Fitting a nanobody to a Bacteroides RHS repeat protein

The surface this nanobody covers is made mostly of beta strands, with a few loops alongside, and it mixes aromatic and aliphatic side chains with several lysines. It belongs to an RHS repeat-associated core domain-containing protein from Bacteroides, and the sequence here may be just one domain of it.

The target: MKNGKYLQQHLKYNYTYDDKGNVSQKEVLKWNEITKVFEKQYCLNITYNAQETSIEYTAWDNKTGAYSDSRAKAVYQTTNAGQGFNYLSYEWNKKENNWNLAKEHAILYGDNALMADK

The starting nanobody, 118 residues long: QVKLEESGGGLVQAGGSLRLSCAASGSVFSIDEMGWFRQAPGKEREFVADITFIAGSTYYADSVKGRFTIYRDNYKNTVYLQMNSLKPEDTAVYYCNAPLIFTDPEYWGQGTQVTVSS

Computed backbone of the complex, before any changes:
């Protein structure tokens, strides 16, 4: 629970929704025990495409007072007629100004262990 | 639907070590973070540590920095809390917690007891 009885749980969330009612942004703040305020930590920016959901992670930069460029993202691609999905992890490559694929997994629904890499 | 199950608690002498585990099952790729809170008798539940799934960023309470390490198994949906240099004040029930990316509610485990004798 965000702003209610769970303030001692250290977290506060701000959600933004797209026109279909799906979460398109989640901003996460964490409680600073010294300053006694919630401080911005990161945002997840979520894009929904055909068979993919993409989630970009951006960190709050206290020096600039802004969220930095995304340096990590996850992509969930549906596969196997809904039996599972591919999970792809990307890291930002500054030199090429583009994403590099870092990890790729195939996940079957119902398994607690991830058994296959692509 | 996410189910969390903690293990690894027990009795240990001050200065000793324990490793807690939290295994997640169900819709695990909807998890934003996994982390640990603890509650000593007569006290409010307090944050210990967490790790984000997309970026692998970790965050620690000041009281445990340098002694506790949180990490995730790349092939399991399990988060570990390595607790070194344990002190009697670390005695508490430790709860695993998993906020989700897209929806409320957060998920909680049932807790595992850690007792540190002087």

Every structure and outcome below comes from computation, with no assay behind it. Numbering runs sequentially along each chain and follows no antibody scheme. Mutations are always in the binder, and each candidate is made from and compared with the best design so far, the incumbent.

At the start, CDR1 sets F29 among hydrophobic target residues and pairs D32 and E33 with target K26 and K30. CDR2 lies over target Y42, I55 and Y57, CDR3 reaches target L44 and I46, and framework residues F37 and F47 rest against target H10.

We begin with F29→Y, which in the modelled complex binds more favorably than the starting design. The CDR1 phenylalanine lies against target Y76, F85, Y87, I107 and L114, with a backbone hydrogen bond to Y76. Tyrosine keeps all of this except L114. Elsewhere, binder D50 gains a hydrogen bond to target H10, and binder F37 and W108 reach target Q8, although E33 stops packing against target Y42. The new hydroxyl has no evident partner, so the gain may come from a small resettling of the interface. This becomes the incumbent.

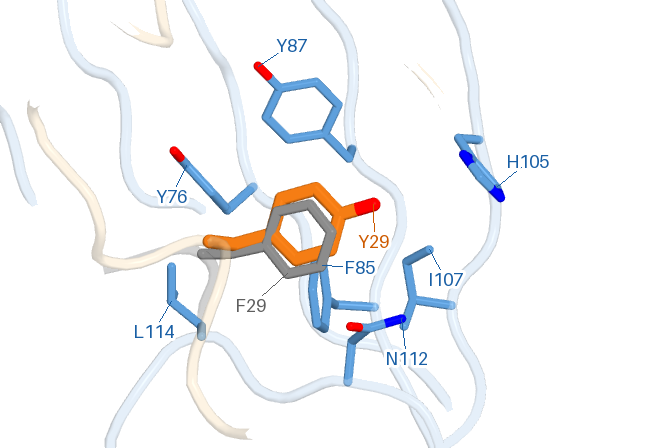
F29→Y among target Y76, F85, Y87 and I107, with the old side chain in gray, the new one in orange and target residues in blue. Here and below, any dashes link polar atoms that lie close in one sampled model; a bond that most other predictions lack is treated as absent in the text.

For I101→F, the predicted strength of binding shrinks sharply. In the incumbent, this CDR3 isoleucine fits against target L44 and I55. With phenylalanine, the binder cannot be placed with confidence, so there are no new contacts to read. A rigid ring may be the wrong shape for this aliphatic patch.

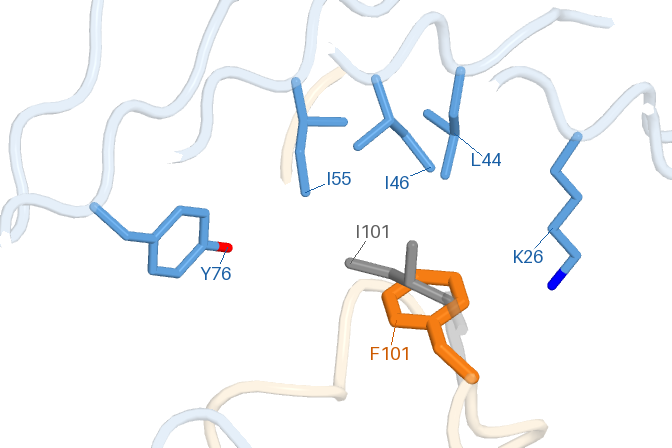
I101→F laid onto the incumbent's pose, near target L44, I46 and I55.

One would expect D50→G to bind much more weakly than the incumbent. The CDR2 aspartate forms a salt bridge with target K30 and a hydrogen bond with target H10. Glycine can supply neither and also loosens the backbone, and no reliable complex emerges. The acid probably helps fix the binder's position.

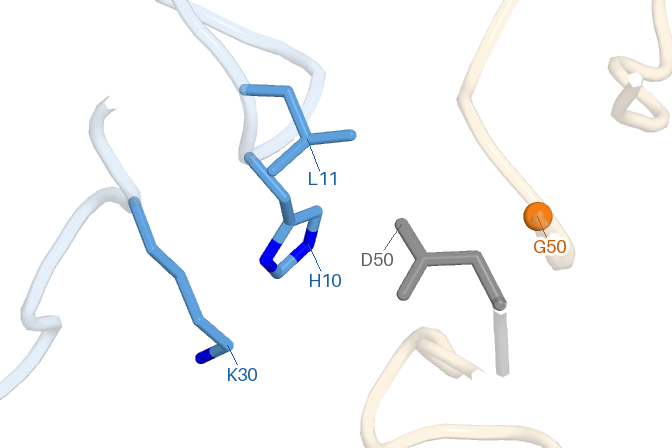
D50→G beside target H10, L11 and K30.

S57→A/F102→L is predicted to reduce affinity greatly. In CDR2, S57 hydrogen bonds to target Y57, while in CDR3, F102 leans on target I46, Y48 and M115. Alanine removes the hydroxyl and leucine trades the ring for a smaller branched group. The binding mode becomes uncertain, and the two effects cannot be separated.

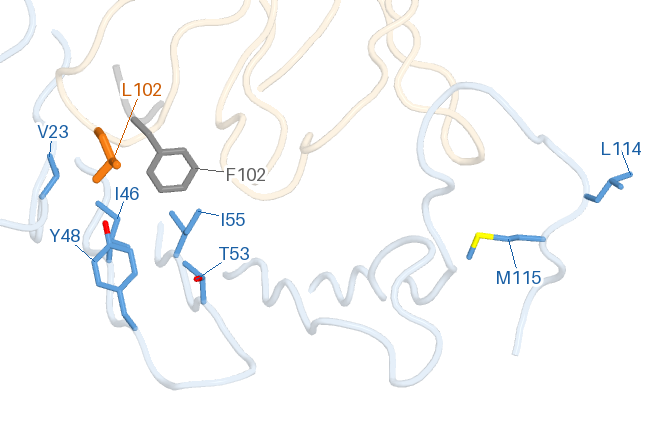
F102→L near target V23, I46, Y48 and M115.

For V28→Y/F102→Y, the computed verdict is strongly detrimental. V28 in CDR1 only grazes target N112, and tyrosine adds considerable bulk there. At 102, it brings a hydroxyl to the largely hydrophobic patch around target I46 and M115. Either might interfere, but the model offers no trustworthy arrangement to inspect.

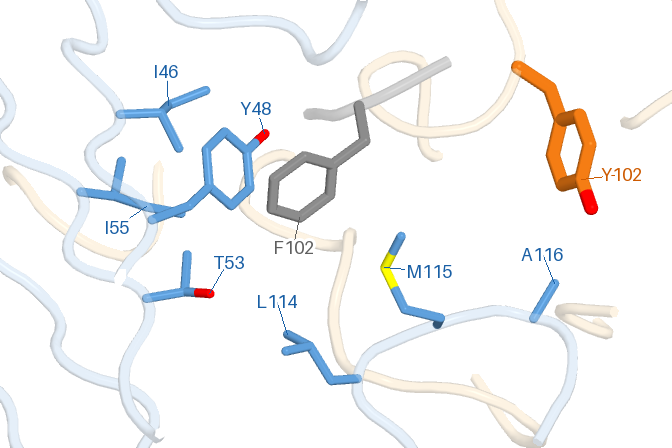
F102→Y laid onto the incumbent's pose, near target I46, Y48 and M115.

Under V28→S/S57→Q, predicted affinity moves steeply downward, and the binder finds no convincing placement. Serine makes position 28 small and polar. Glutamine can still hydrogen bond, but its longer reach may not suit the spacing to target Y57. Since V28 has so little contact, position 57 is the more tempting explanation, though it is not isolated.

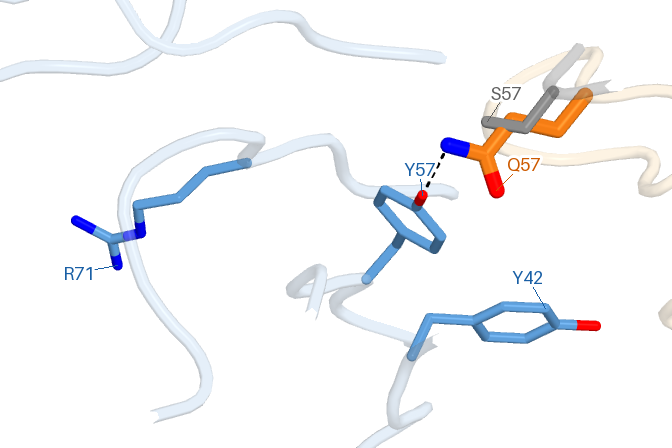
S57→Q beside target Y42, Y57 and R71.

In the model, Y29→S/F102→Y binds far less favorably than the incumbent. Serine strips away the ring that lies against target Y76, F85, Y87 and I107, and tyrosine again adds polarity near target I46. Losing that much packing is plausibly costly, but the complex is too uncertain to divide the blame.

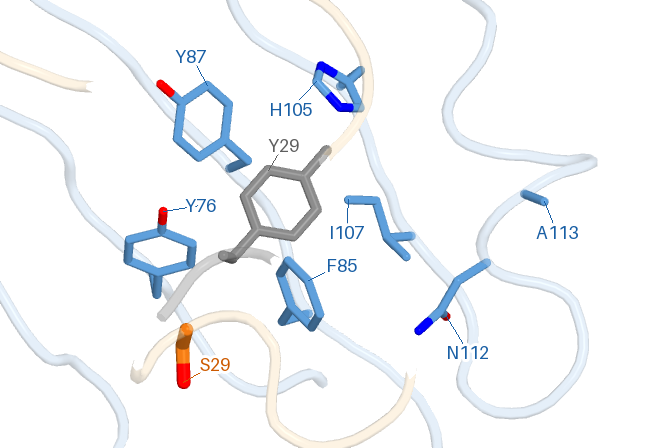
Y29→S among target Y76, F85, Y87 and I107.

For A55→G/F102→L, the computed binding strength falls a long way. Glycine deletes the methyl group that CDR2 rests on target Y57 and makes the loop more flexible, while leucine removes the ring next to target I46 and Y48. No dependable pose remains, and either mutation could be responsible.

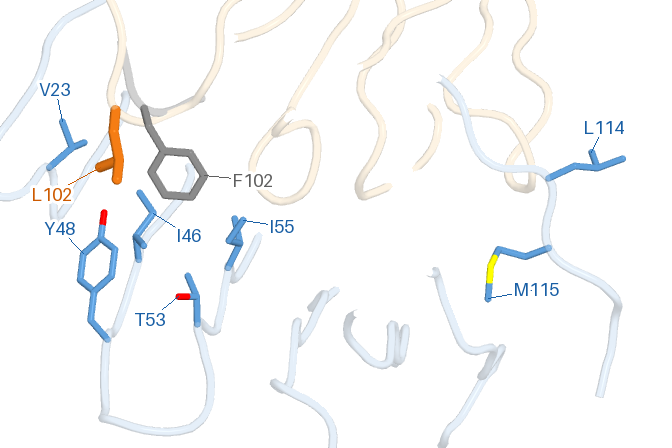
F102→L near target I46, Y48, L114 and M115.

One would expect L100→W/D104→S to hold the target far more weakly. Both sit in CDR3, where L100 hydrogen bonds to target K26 through its backbone and D104 only brushes target K2 and Y15. Tryptophan could in principle keep a backbone bond, but its bulk might displace the loop, and serine removes a charge near a lysine. With the docking unresolved, both remain guesses.

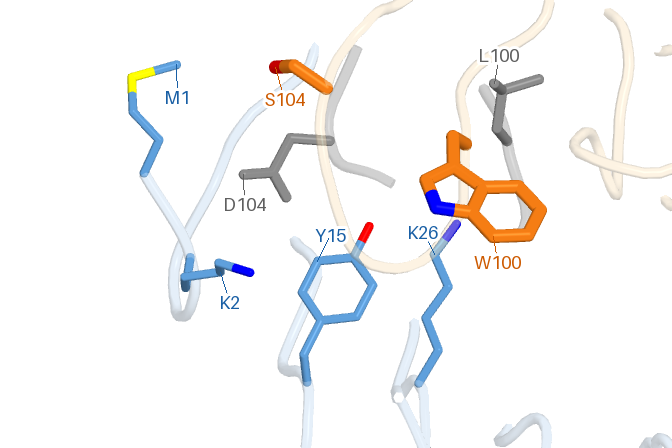
L100→W/D104→S laid onto the incumbent's pose, near target K2, Y15 and K26.

I101→L is predicted to reduce affinity substantially. Leucine keeps the contact with target I55 but loses L44, and the binder shifts. Binder I54 picks up target Y57, but Y29 leaves target Y87, F102 leaves target I46, and D50 loses its bond to target H10. Leucine and isoleucine are isomers, so this result, together with the phenylalanine one, suggests that the site depends on shape as well as hydrophobicity.

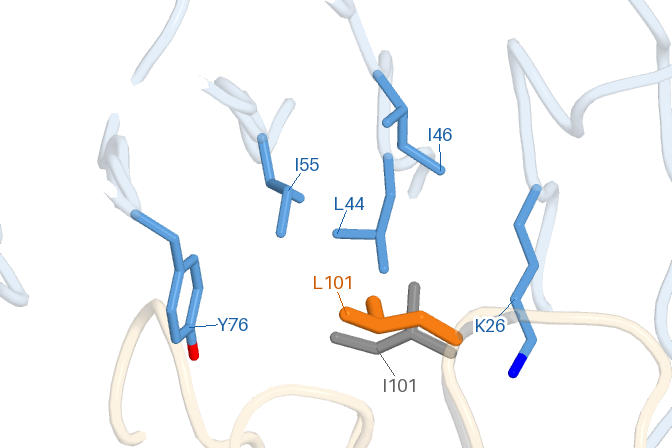
I101→L beside target L44, I46 and I55.

For F53→A/F102→L, the computed verdict is beneficial. Position 53 in CDR2 has no lasting target contact before or after. L102 leaves target I46, Y48 and M115 and settles against target V23 and L114. Binder I101 gains a backbone hydrogen bond to target K26, Y29 reaches target H105, and E33 packs against target Y42 again, while F37 lets go of target Q8.

Both mutations are carried forward in the new incumbent. Leucine at 102 also appears in the pairs with S57→A and A55→G, which fare poorly, so context matters. Those partners may be harmful, or A53 may let the loops accommodate leucine. Neither mutation here can take the credit alone.

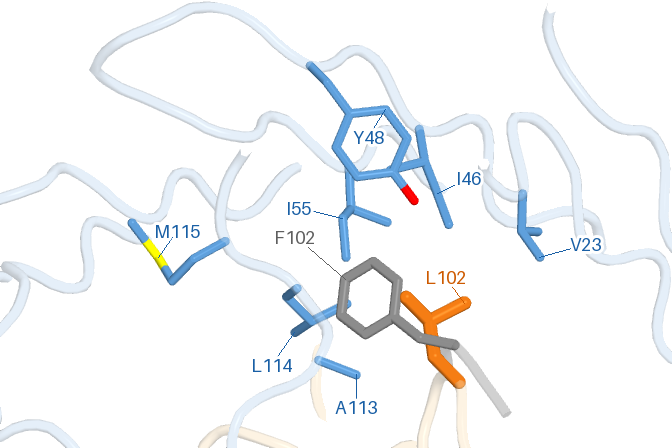
F102→L near target V23, I46, Y48 and L114.

Under T103→N, predicted affinity hardly moves. This CDR3 threonine only skims target A113, and asparagine has no persistent partner. Binder F37 gains target L7, while D104 loses the packing and salt bridge it has with target K5 in the incumbent. Position 103 looks peripheral, and with no clear gain the threonine stays.

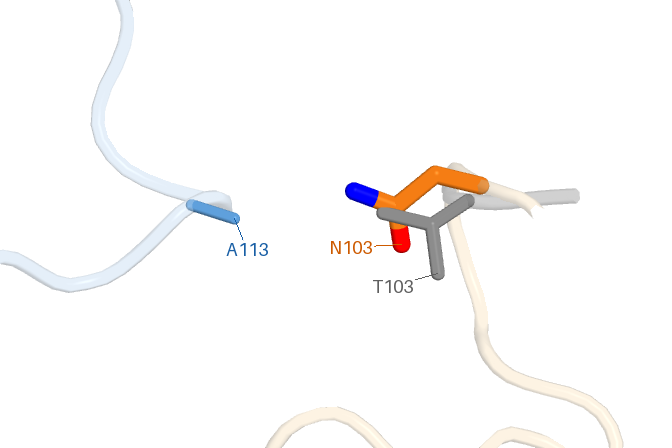
T103→N beside target A113.

In the modelled complex, E33→K binds much less favorably than the incumbent. The glutamate forms a salt bridge with target K30 and both hydrogen bonds to and packs against target Y42. Lysine gives these up and lies against target Y13. Binder D50 also loses its salt bridge to K30, and D62 leaves target I34. Binder Y59 moves from K30 to target Y42 and Y57, and F47 meets K30, apparently with little compensation. Reversing the charge seems to break up the acidic cluster around that lysine.

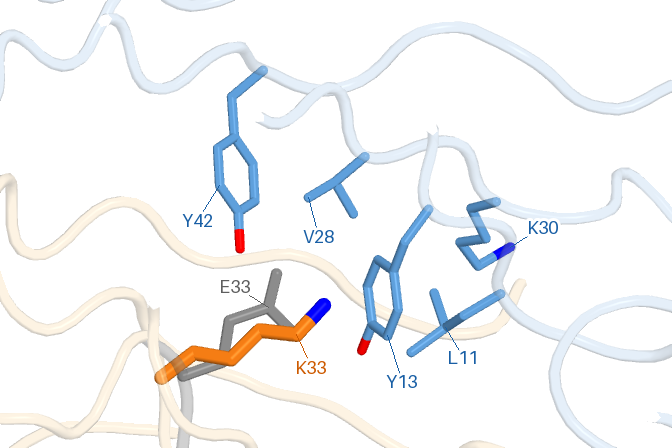
E33→K near target Y13, K30 and Y42.

For S57→R/P99→D, the predicted strength of binding declines. Arginine replaces the serine's hydrogen bond with only glancing contact at target Q41 and Y57. In CDR3, aspartate abandons the proline's packing against target L7 and L11 to touch and hydrogen bond with target Y13. Binder Y29 loses target H105, T52 loses target Y57, and I101 loses its backbone bond to target K26. The new polar contact does not appear to repay these losses, though each mutation's share is unknown.

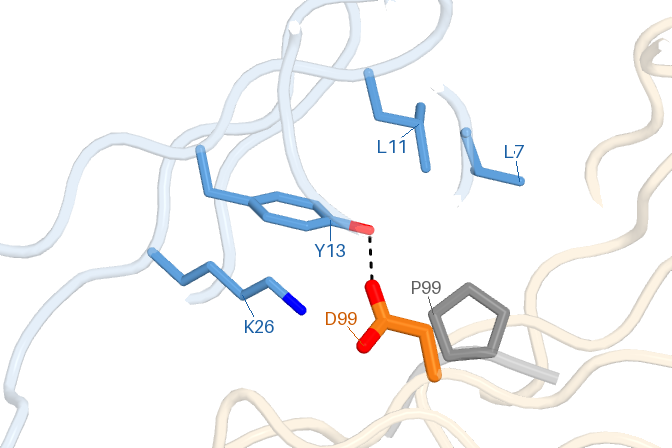
P99→D near target L7, L11 and Y13.

One would expect M34→V/E106→D to bind far more weakly, and the model cannot settle on a complex. M34 in CDR1 makes no regular target contact, so valine might act through the nanobody's own packing. E106 in CDR3 rests on target L7, which the shorter aspartate may not reach. The contacts alone do not explain so large a drop.

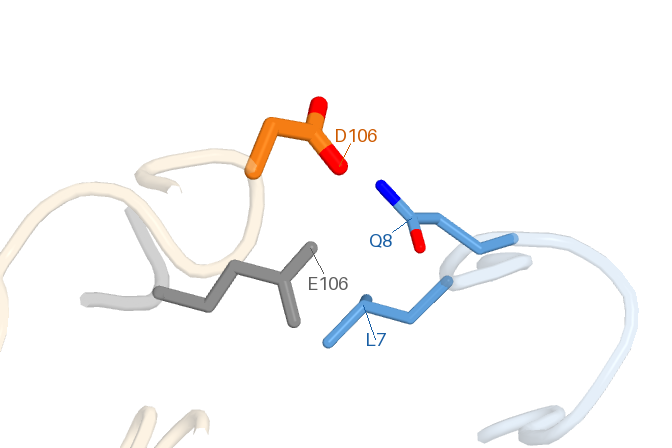
E106→D laid onto the incumbent's pose, near target L7 and Q8.

A55→P is predicted to reduce affinity severely. The alanine sits against target Y57, and with proline the binder has no well-defined placement. Proline restricts the backbone and removes its amide hydrogen, which may distort CDR2. Together with the earlier glycine pair, this hints that the loop's conformation matters here.

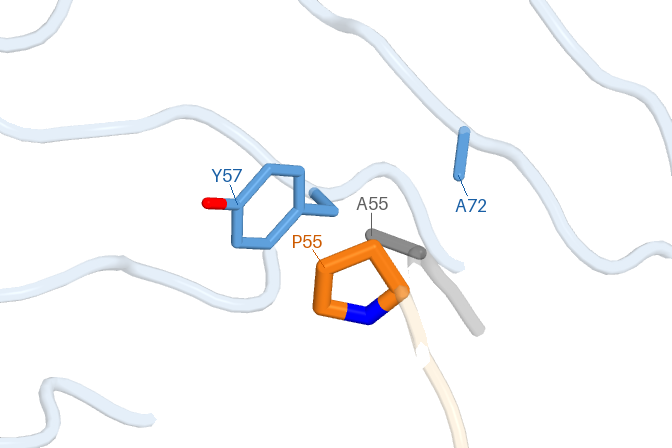
A55→P beside target Y57 and A72.

For Y59→K, the computed verdict is heavily detrimental. This CDR2 tyrosine spreads across target H10, K30 and Q41. Lysine removes that flat surface and would put a positive charge close to K30. Both are plausible costs, although the resulting pose is too doubtful to confirm either.

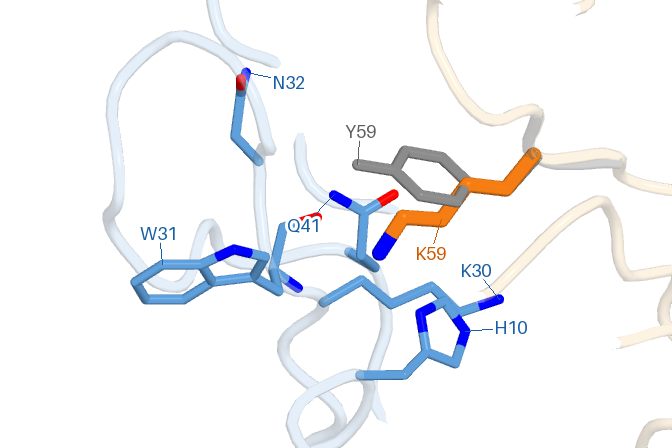
Y59→K laid onto the incumbent's pose, near target H10, K30 and Q41.

The best design overall carries F29→Y/F53→A/F102→L. It is predicted to bind far better than the start, with a confidently modelled interface in which Y29 also hydrogen bonds to target H105.

Its sequence: QVKLEESGGGLVQAGGSLRLSCAASGSVYSIDEMGWFRQAPGKEREFVADITAIAGSTYYADSVKGRFTIYRDNYKNTVYLQMNSLKPEDTAVYYCNAPLILTDPEYWGQGTQVTVSS

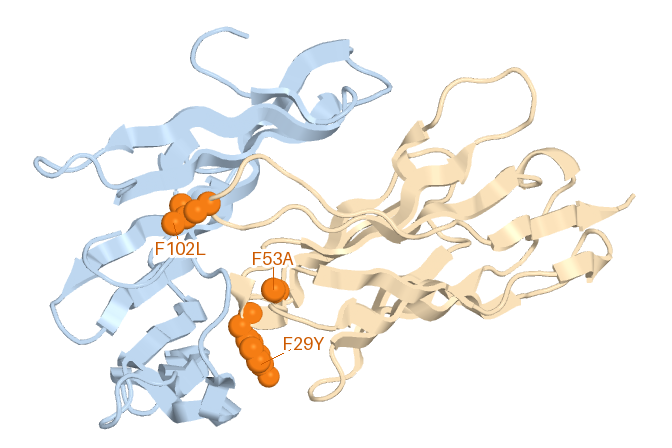
The whole final complex, with the target in pale blue, the binder in pale orange and the side chains that differ from the start as orange spheres.

What does this target want from a binder? The predictions favor acids facing its lysines, especially binder E33 and D50 at target K30, with D32 at target K26 present throughout. They favor aromatic rings at binder 29, with tyrosine preferred against target Y87, H105 and I107, and at binder 59, across target H10 and K30. In CDR3, they favor isoleucine at 101 against target L44 and I55, and leucine at 102 against target V23 and L114 when accompanied by A53. Around target Y57, they favor keeping the small A55 and S57, although the evidence for serine comes only from paired mutations.

The changes to avoid, by the same predictions, are positive charge near target K30, loss of the acid at binder 50, leucine or phenylalanine at 101, and proline at 55. Position 103 tolerates asparagine, but a residue with little target contact is not necessarily free to change.